# Fitting a nanobody to a staphylococcal ARD/ARD' protein

The surface our nanobody covers is a patch of strands, helices and loops on an ARD/ARD' family protein from Staphylococcus. It mixes aromatic and aliphatic side chains with both positive and negative charges. Every structure and binding effect here is a computed prediction, with no experimental measurement behind it.

Target sequence: MKLYYYNRKKETDNLNLISKILSEYGINSGKFDLKKTEYSVLDNSLPENTRIDLMDSYKNLERNFSNLNGFRRDLVILTKDFKYTNFILDKFSPIHFHFENEYWYLLDGKCEFGFLLNDGNKILVTLEKGEFLQVPECAWQWFDLTEDKNMAAIRYFYKTEKSPTKIEIDIG

Starting nanobody: QVQLVESGGGLVQAEGSLRLSCLVSGDTFDISILGWYRQAPGKQREFVARIYGDGTAYYADSVRGRFTISKDNSKKTLYLQMGSLQPEDTAVYYCRLYDSGGYWGQGTQVTVSS

In silico complex, binder last:
Amino acid sequence: MKLYYYNRKKETDNLNLISKILSEYGINSGKFDLKKTEYSVLDNSLPENTRIDLMDSYKNLERNFSNLNGFRRDLVILTKDFKYTNFILDKFSPIHFHFENEYWYLLDGKCEFGFLLNDGNKILVTLEKGEFLQVPECAWQWFDLTEDKNMAAIRYFYKTEKSPTKIEIDIG
Amino acid sequence: QVQLVESGGGLVQAEGSLRLSCLVSGDTFDISILGWYRQAPGKQREFVARIYGDGTAYYADSVRGRFTISKDNSKKTLYLQMGSLQPEDTAVYYCRLYDSGGYWGQGTQVTVSS
Repeated sequence: MKLYYYNRKKETDNLNLISKILSEYGINSGKFDLKKTEYSVLDNSLPENTRIDLMDSYKNLERNFSNLNGFRRDLVILTKDFKYTNFILDKFSPIHFHFENEYWYLLDGKCEFGFLLNDGNKILVTLEKGEFLQVPECAWQWFDLTEDKNMAAIRYFYKTEKSPTKIEIDIG
Repeated sequence: QVQLVESGGGLVQAEGSLRLSCLVSGDTFDISILGWYRQAPGKQREFVARIYGDGTAYYADSVRGRFTISKDNSKKTLYLQMGSLQPEDTAVYYCRLYDSGGYWGQGTQVTVSS
């Protein structure tokens, strides 16, 4: 995991420091144990039953969320070869927020989350294989892939109030 | 509001050089992460280079050693110096700002003839 602090032009890869900084903003982060598979999780052609089995193999993580209001899960696989990758990136690259809490558990690859924090500071978090990141409800954020354009993640969602899926605004 | 305007594209022969510029409006240029992407006909847009607020740069493997990303904070201008150009470098080149989302320029065409 890497943190870039825009306002200070500083980056760090110290996981304990990153976790402390993020937790002060209500953003949980950490590591989790990866399950071994006989297939690549970066395969967009995985059958639906294989996708379900993969998600079910992480039931120990899912139990943290399954009793929460509005619980849902999905599996996200974005690769260079996937024809919708750029469409998805164009949709989520502008600054936006959700009324749902999201937990991203990265199974493989890398992705980036930008945050506009409540104190006016901005950060970029690089999430890596075997790491998780909370994207809190009503957090101003943007999403991108790294130069490799490869990621696979399990996501867990829950809601607290008023349930529009997403609001996007232009910052001008 | 952030706006990005690319310039410096054109037709160039193989082994030639070209310098792209991107003028960025807004107050956050100095601290922002900035980059270049390209899209060849019939292909997806791909990463070329990225520069951080402290001047640290990263490159795609296909351009490392041939291309140089730089910026001038006083002119709010991002640059891409392209050297040893090959026909496979033919694309529309886009600048990008990674500050509070994904802001893109309109692109500038680079055509490398054999």

Residues are numbered sequentially along each chain, without an antibody numbering scheme. Each step makes swaps in the nanobody and compares the result with the reference, the best design so far.

## 1. Positions 31 and 98

If we put tyrosine in place of Ile31 and leucine in place of Tyr98, do we lose predicted affinity? Yes, it falls.

In the reference, Ile31 of CDR1 rests against the target's Lys9 and hydrogen-bonds through its backbone to Tyr4. The backbone of Tyr98, in CDR3, bonds to the target's Tyr6. The variant cannot be placed reliably, so crowding by the new ring at 31 is only a guess.

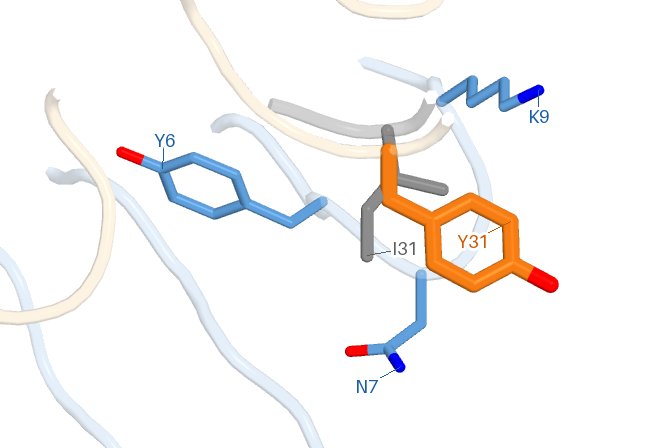
Tyrosine in place of Ile31 beside the target's Tyr6, Asn7 and Lys9, with the old side chain gray, the new one orange and target residues blue. Throughout, dashed lines are the polar contacts of just the one model drawn; the text goes by what most predictions agree on, which may be fewer bonds.

## 2. Positions 30 and 100

Would serine in place of Asp30, with alanine in place of Ser100, tighten or loosen the modelled grip? Loosen it.

Asp30 in CDR1 forms a salt bridge with the target's Lys9, which neutral serine cannot do. Ser100 in CDR3 only grazes the target's Ile95, Lys122 and Trp142. The lost charge is a plausible cause, but no dependable binding arrangement emerges to check it against.

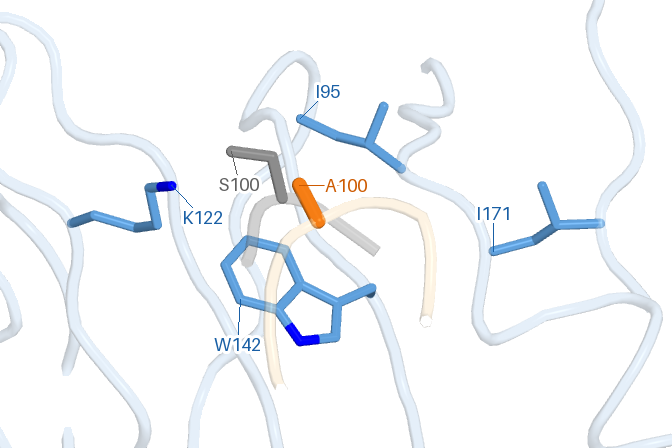
Alanine in place of Ser100, with the target's Ile95, Lys122, Trp142 and Ile171.

## 3. Positions 99 and 100

Suppose we build asparagine in place of Asp99 and proline in place of Ser100: is it expected to outbind the reference? Probably not; it would fall short.

Asp99 in CDR3 lies against the target's Lys122 and pairs with its charge. Asparagine keeps the shape without the charge, while proline constrains the backbone next door. Either could hurt, and the variant's position on the target is uncertain.

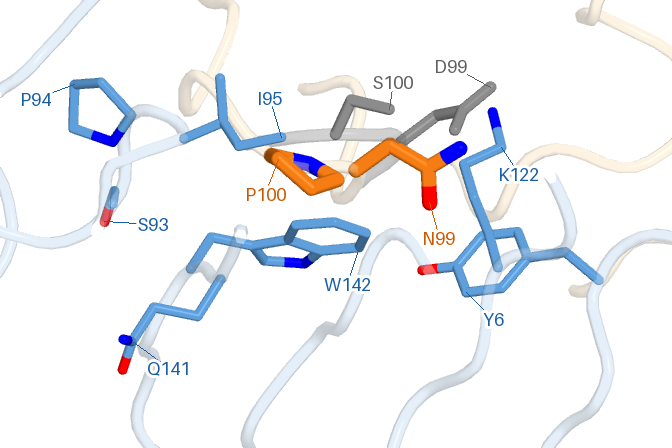
Proline in place of Ser100 and asparagine in place of Asp99, laid onto the reference pose near the target's Ile95, Lys122 and Trp142.

## 4. Positions 32 and 101

What about valine in place of Ser32 and methionine in place of Gly101: predicted gain, loss or wash? Loss.

Ser32 in CDR1 brushes the target's Tyr6, and Gly101 in CDR3 skims its Ser93, Pro94, Ile95 and Trp142. Larger hydrophobic groups might fill such gaps, yet no convincing complex results. Perhaps the room is lacking, or the loop needs glycine's flexibility.

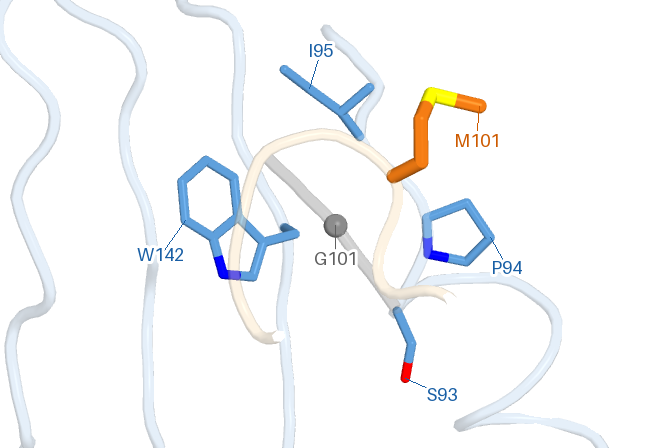
Methionine in place of Gly101, with the target's Ser93, Pro94, Ile95 and Trp142.

## 5. Positions 33 and 100

With leucine in place of Ile33 and alanine in place of Ser100, does computed affinity drop? No, it stays about level, and we keep the reference.

Ile33 in CDR1 nestles against the target's Tyr4, Tyr6 and Leu124; leucine reaches only the tyrosines. Ala100 settles onto the target's Ile95 and Trp142, while the nanobody's Asp30 loses its salt bridge to Lys9. These gains and losses may cancel. Since alanine is tolerated here, suspicion in step 2 leans toward Ser30.

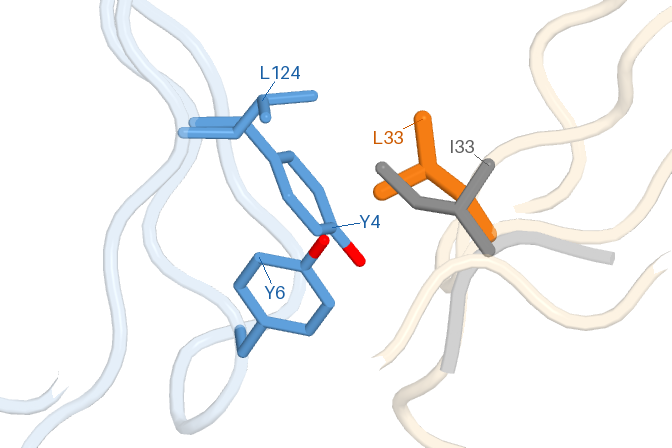
Leucine in place of Ile33, with the target's Tyr4, Tyr6 and Leu124.

## 6. Positions 101 and 103

Should we expect leucine in place of Gly101 and phenylalanine in place of Tyr103 to tighten or loosen the hold? Loosen it.

Tyr103 in CDR3 has no lasting contact with the target, and the variant finds no trustworthy placement. As in step 4, a bulky group replaces Gly101. That suggests the position should stay small, though neither step tests it alone.

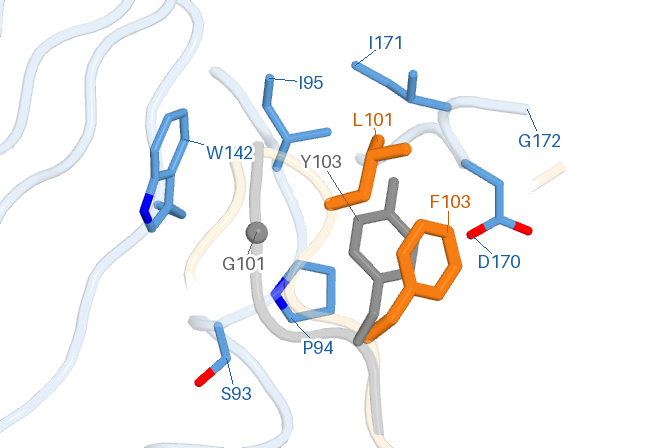
Leucine in place of Gly101 and phenylalanine in place of Tyr103, laid onto the reference pose near the target's Pro94, Ile95, Trp142 and Ile171.

## 7. Positions 33 and 54

Would a design with valine in place of Ile33 and serine in place of Asp54 beat the reference in predicted binding? Most likely, and by a wide margin. It becomes the new reference.

Val33 keeps the target's Tyr4 and Tyr6 but gives up Leu124. In CDR2, Asp54 hardly meets the target's Tyr4 and Lys9, whereas Ser54 hydrogen-bonds to its Glu11. A neutral hydroxyl plausibly suits that acidic neighbour better than another negative charge, though the swaps share the credit.

Elsewhere, the nanobody's Asp99 gains packing against the target's Tyr6, and Ser100 against Trp142. Framework Gln44 loses some of its hold on the target's Phe82 and Asn86.

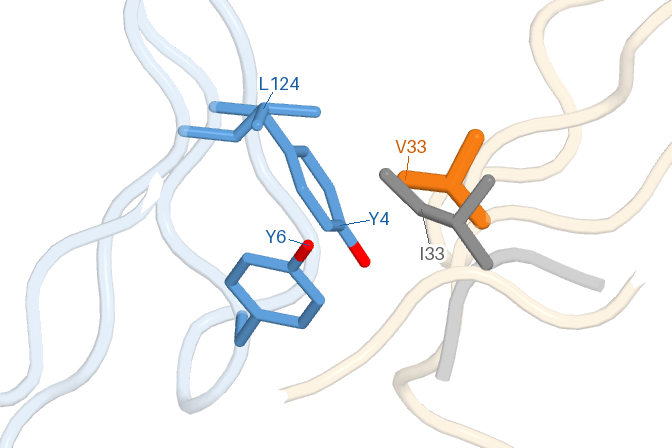
Valine in place of Ile33, with the target's Tyr4, Tyr6 and Leu124.

## 8. Positions 28 and 30

Take arginine in place of Thr28 and serine in place of Asp30: does the model give a gain, a loss or a wash? A large loss.

In this reference, these CDR1 residues only graze the target, Thr28 at Lys122 and Asp30 at Lys9. Adding a positive charge and removing a negative one near lysines could be unfavourable. With no reliable structure for the variant, that remains an inference.

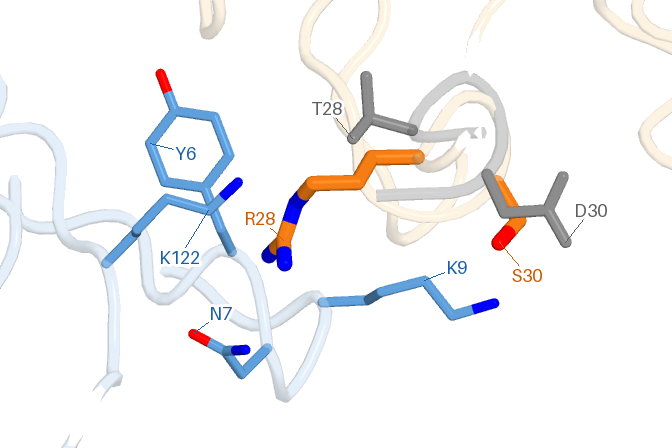
Arginine in place of Thr28 and serine in place of Asp30, laid onto the reference pose near the target's Lys9 and Lys122.

## 9. Positions 56 and 99

If we use asparagine in place of Thr56 and phenylalanine in place of Asp99, does predicted affinity suffer? Yes, it falls steeply.

Thr56 in CDR2 hydrogen-bonds to the target's Glu11, while Asp99 engages its Tyr6 and Lys122. The variant docks differently: Asn56 bonds to the target's Asp170, and Phe99 lies against Leu117, Asn118 and Trp140. These new contacts apparently do not repay the loss of the original arrangement.

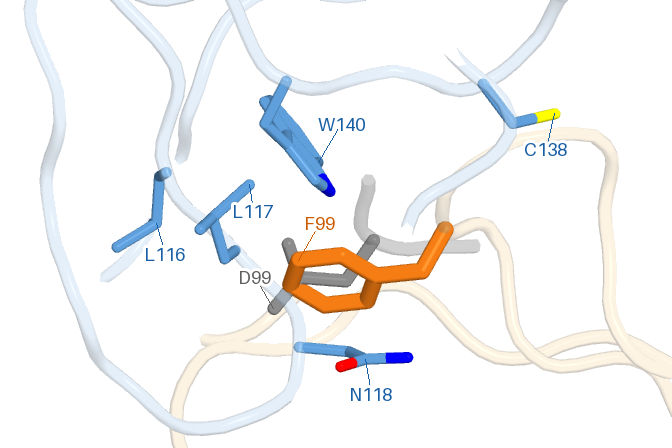
Phenylalanine in place of Asp99, with the old binder laid onto the new pose beside the target's Leu117, Asn118 and Trp140.

## 10. Positions 53 and 58

Would aspartate in place of both Gly53 and Tyr58 tighten or loosen the computed grip? Loosen it greatly.

Both CDR2 swaps make salt bridges, Asp53 with the target's Lys9 and Asp58 with its Lys2, replacing Tyr58's hydrogen bond there. But the backbone bonds from Gly53 and Ile31 to the target's Tyr4 vanish, as does Ile31's packing against Tyr6 and Lys9. The nanobody's Ser32 picks up both tyrosines, and Gln44 regains Phe82. Even so, the charge pairs seem a poor trade for the close backbone fit.

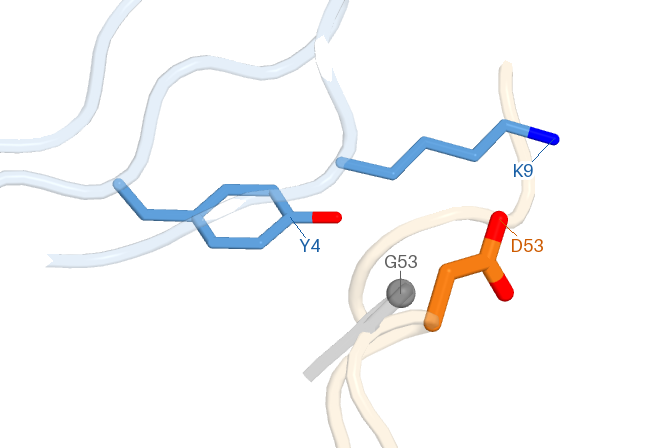
Aspartate in place of Gly53, with the target's Tyr4 and Lys9.

## 11. Positions 99 and 100

Given valine in place of Asp99 and tyrosine in place of Ser100, is the variant expected to bind better than the reference? Probably not; it would fall far short.

Valine cannot reproduce Asp99's salt bridge to the target's Lys122, and tyrosine adds bulk where Ser100 meets its Trp142. The modelling settles on no clear complex, so we cannot divide the blame.

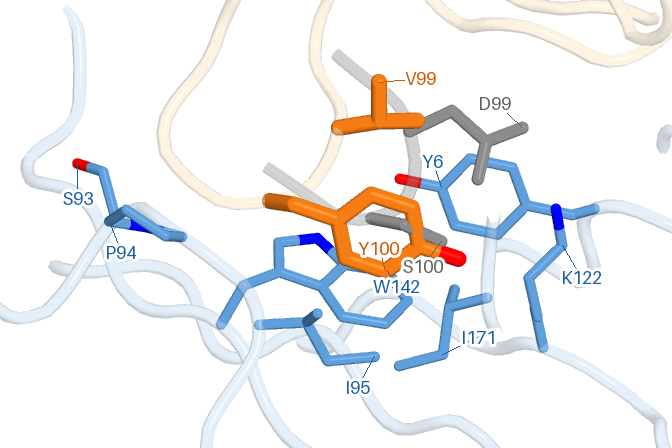
Tyrosine in place of Ser100 and valine in place of Asp99, laid onto the reference pose near the target's Tyr6, Ile95, Lys122 and Trp142.

## 12. Positions 31 and 98

Now threonine in place of Ile31 and phenylalanine in place of Tyr98: predicted gain, loss or wash? Gain, and both swaps enter the reference.

Threonine, branched like isoleucine, preserves the backbone bond to the target's Tyr4 and the packing against Tyr6 and Lys9. Phe98 keeps its backbone bond to Tyr6 and its contacts with the target's Leu124, Trp142 and Asp144, adding Glu112 and Phe143. Shedding the hydroxyl may let the ring sit more snugly. Compared with step 1, this pair stays closer to the original shapes.

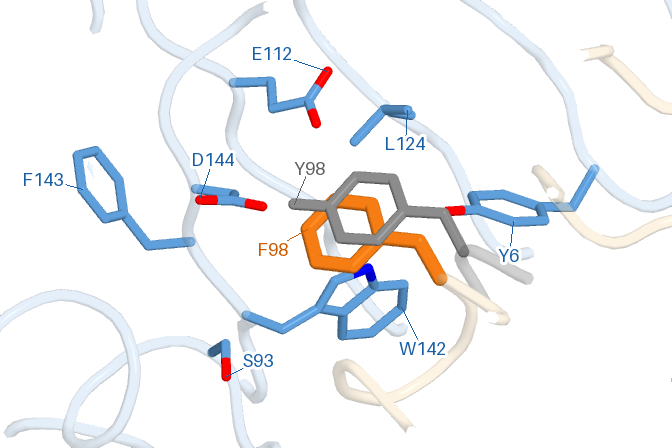
Phenylalanine in place of Tyr98, with the target's Tyr6, Glu112, Leu124, Trp142, Phe143 and Asp144.

## 13. Positions 32 and 52

If we put asparagine in place of both Ser32 and Tyr52, do we lose modelled affinity? Yes, a great deal.

Asn32, like serine, scarcely reaches the target's Tyr6. Tyr52 in CDR2 spans the target's Lys2, Tyr4 and Glu11, hydrogen-bonding to Lys2. The shorter Asn52 keeps Tyr4 and bonds to Glu11, but misses Lys2. The nanobody shifts, costing Tyr58 its bond to Lys2 and Phe98 its packing on the target's Glu112 and Leu124. The broad ring at 52 may help seat the whole binder.

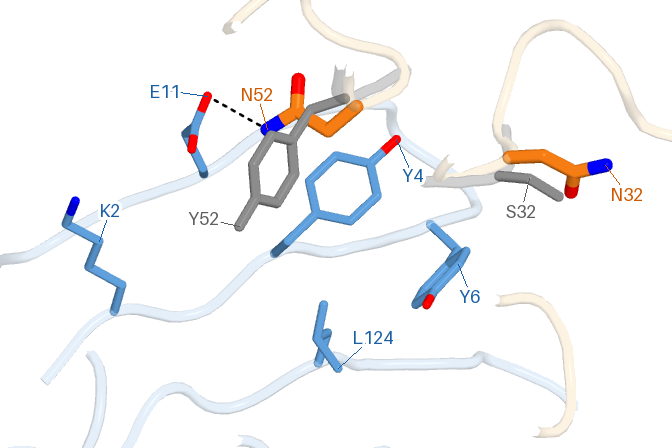
Asparagine in place of Tyr52 and Ser32, with the target's Lys2, Tyr4, Tyr6 and Glu11.

## 14. Positions 58 and 100

Are threonine in place of Tyr58 and tyrosine in place of Ser100 predicted to tighten or loosen the grip? Tighten it, so this variant takes over as the reference.

Position 58 trades its hydrogen bond with the target's Lys2 for one with Glu147. Where Ser100 rests only on the target's Trp142, Tyr100 also covers Ile95, Lys122 and Ile171. It hydrogen-bonds to Lys122 and, backbone to backbone, to Ile95. A ring with a polar tip suits this greasy patch edged by a charge.

The nanobody's Asp99 gains a hydrogen bond to the target's Tyr6, while Phe98 releases Tyr6 and Glu112, and Gln44 releases Lys80. Tyr100 also appears in step 11, which points to Val99 as the trouble there, although the designs differ elsewhere too.

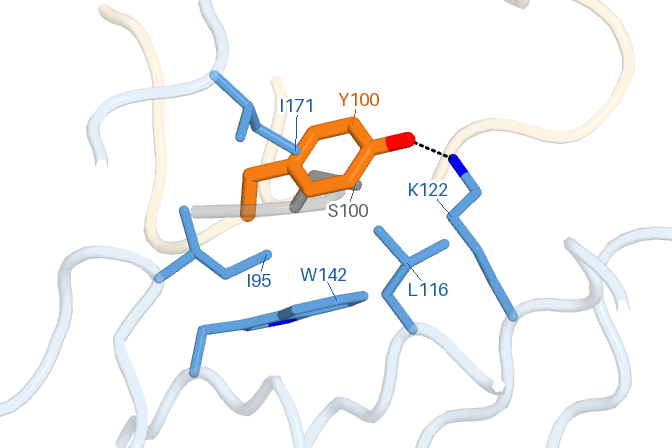
Tyrosine in place of Ser100, with the target's Ile95, Leu116, Lys122, Trp142 and Ile171.

## 15. Positions 99 and 100

Were we to build serine in place of Asp99 and alanine in place of Tyr100, would predicted binding surpass the reference? Probably not; it would trail badly.

Ser99 loses the target's Tyr6 and the salt bridge to Lys122. Ala100 still touches the target's Ile95 and Trp142, but without tyrosine's reach or hydrogen bonds. New backbone bonds, from the nanobody's Phe98 to Tyr6 and Gly101 to Ser93, apparently cannot compensate.

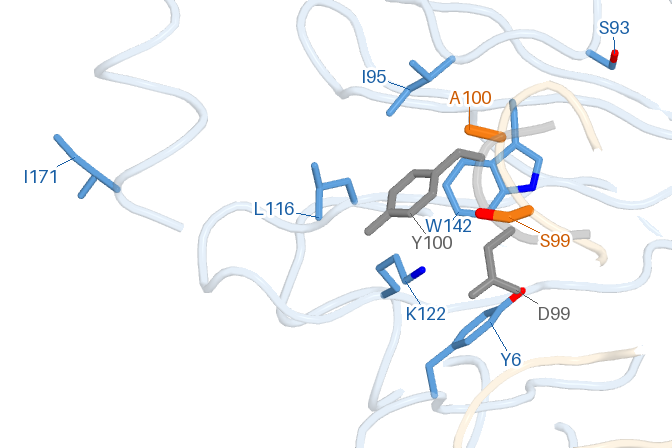
Alanine in place of Tyr100 and serine in place of Asp99, with the target's Tyr6, Ile95, Lys122, Trp142 and Ile171.

## 16. Positions 98 and 100

And tyrosine in place of Phe98 with serine in place of Tyr100: computed gain, loss or wash? Loss.

Phe98 by now only brushes the target's Trp142 and Asp144, and Tyr98 restores the backbone bond to Tyr6. Ser100, however, retains only Trp142. The nanobody's Asp99 gains packing against the target's Lys122 but drops its hydrogen bond to Tyr6. Losing the ring at 100 is the likelier cause, though both swaps could contribute.

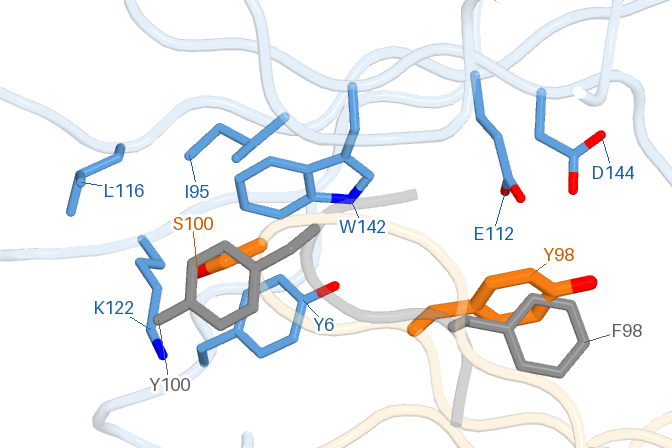
Serine in place of Tyr100 and tyrosine in place of Phe98, with the target's Tyr6, Ile95, Lys122, Trp142 and Asp144.

## What the target asks of a binder

The best design comes from step 14 and carries Thr31, Val33, Ser54, Thr58, Phe98 and Tyr100. It is predicted to bind far better than the start, through a confidently modelled interface.

Final nanobody: QVQLVESGGGLVQAEGSLRLSCLVSGDTFDTSVLGWYRQAPGKQREFVARIYGSGTATYADSVRGRFTISKDNSKKTLYLQMGSLQPEDTAVYYCRLFDYGGYWGQGTQVTVSS

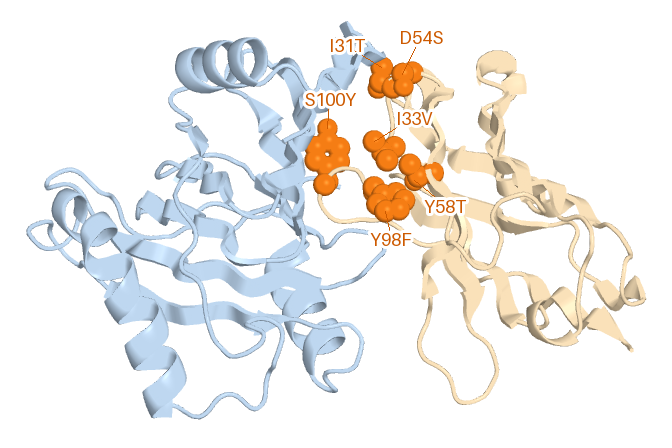
The whole final complex, with the target pale blue, the nanobody pale orange and side chains that differ from the start as orange spheres.

Around the target's Tyr4 and Tyr6, the predictions favor compact side chains at 31 and 33, a ring at 52 and glycine at 53, preserving the backbone bonds to Tyr4. Near its Glu11 and Glu147, they favor small hydroxyl groups at 54, 56 and 58.

In CDR3, they favor phenylalanine at 98, aspartate at 99 facing the target's Lys122, and tyrosine at 100 across its Ile95, Trp142 and Ile171. The nanobody's Arg50 and Arg96 pair with the target's Glu112 and Asp144, and framework Gln44 and Phe47 meet its Asn86 and Glu147, though none of these is varied.

The predictions disfavor removing the charge at 30 or 99, adding bulk at 101, shrinking Tyr52 or Tyr100, and gaining salt bridges at the expense of backbone bonds. Because every swap comes with a partner, each of these preferences is an inference.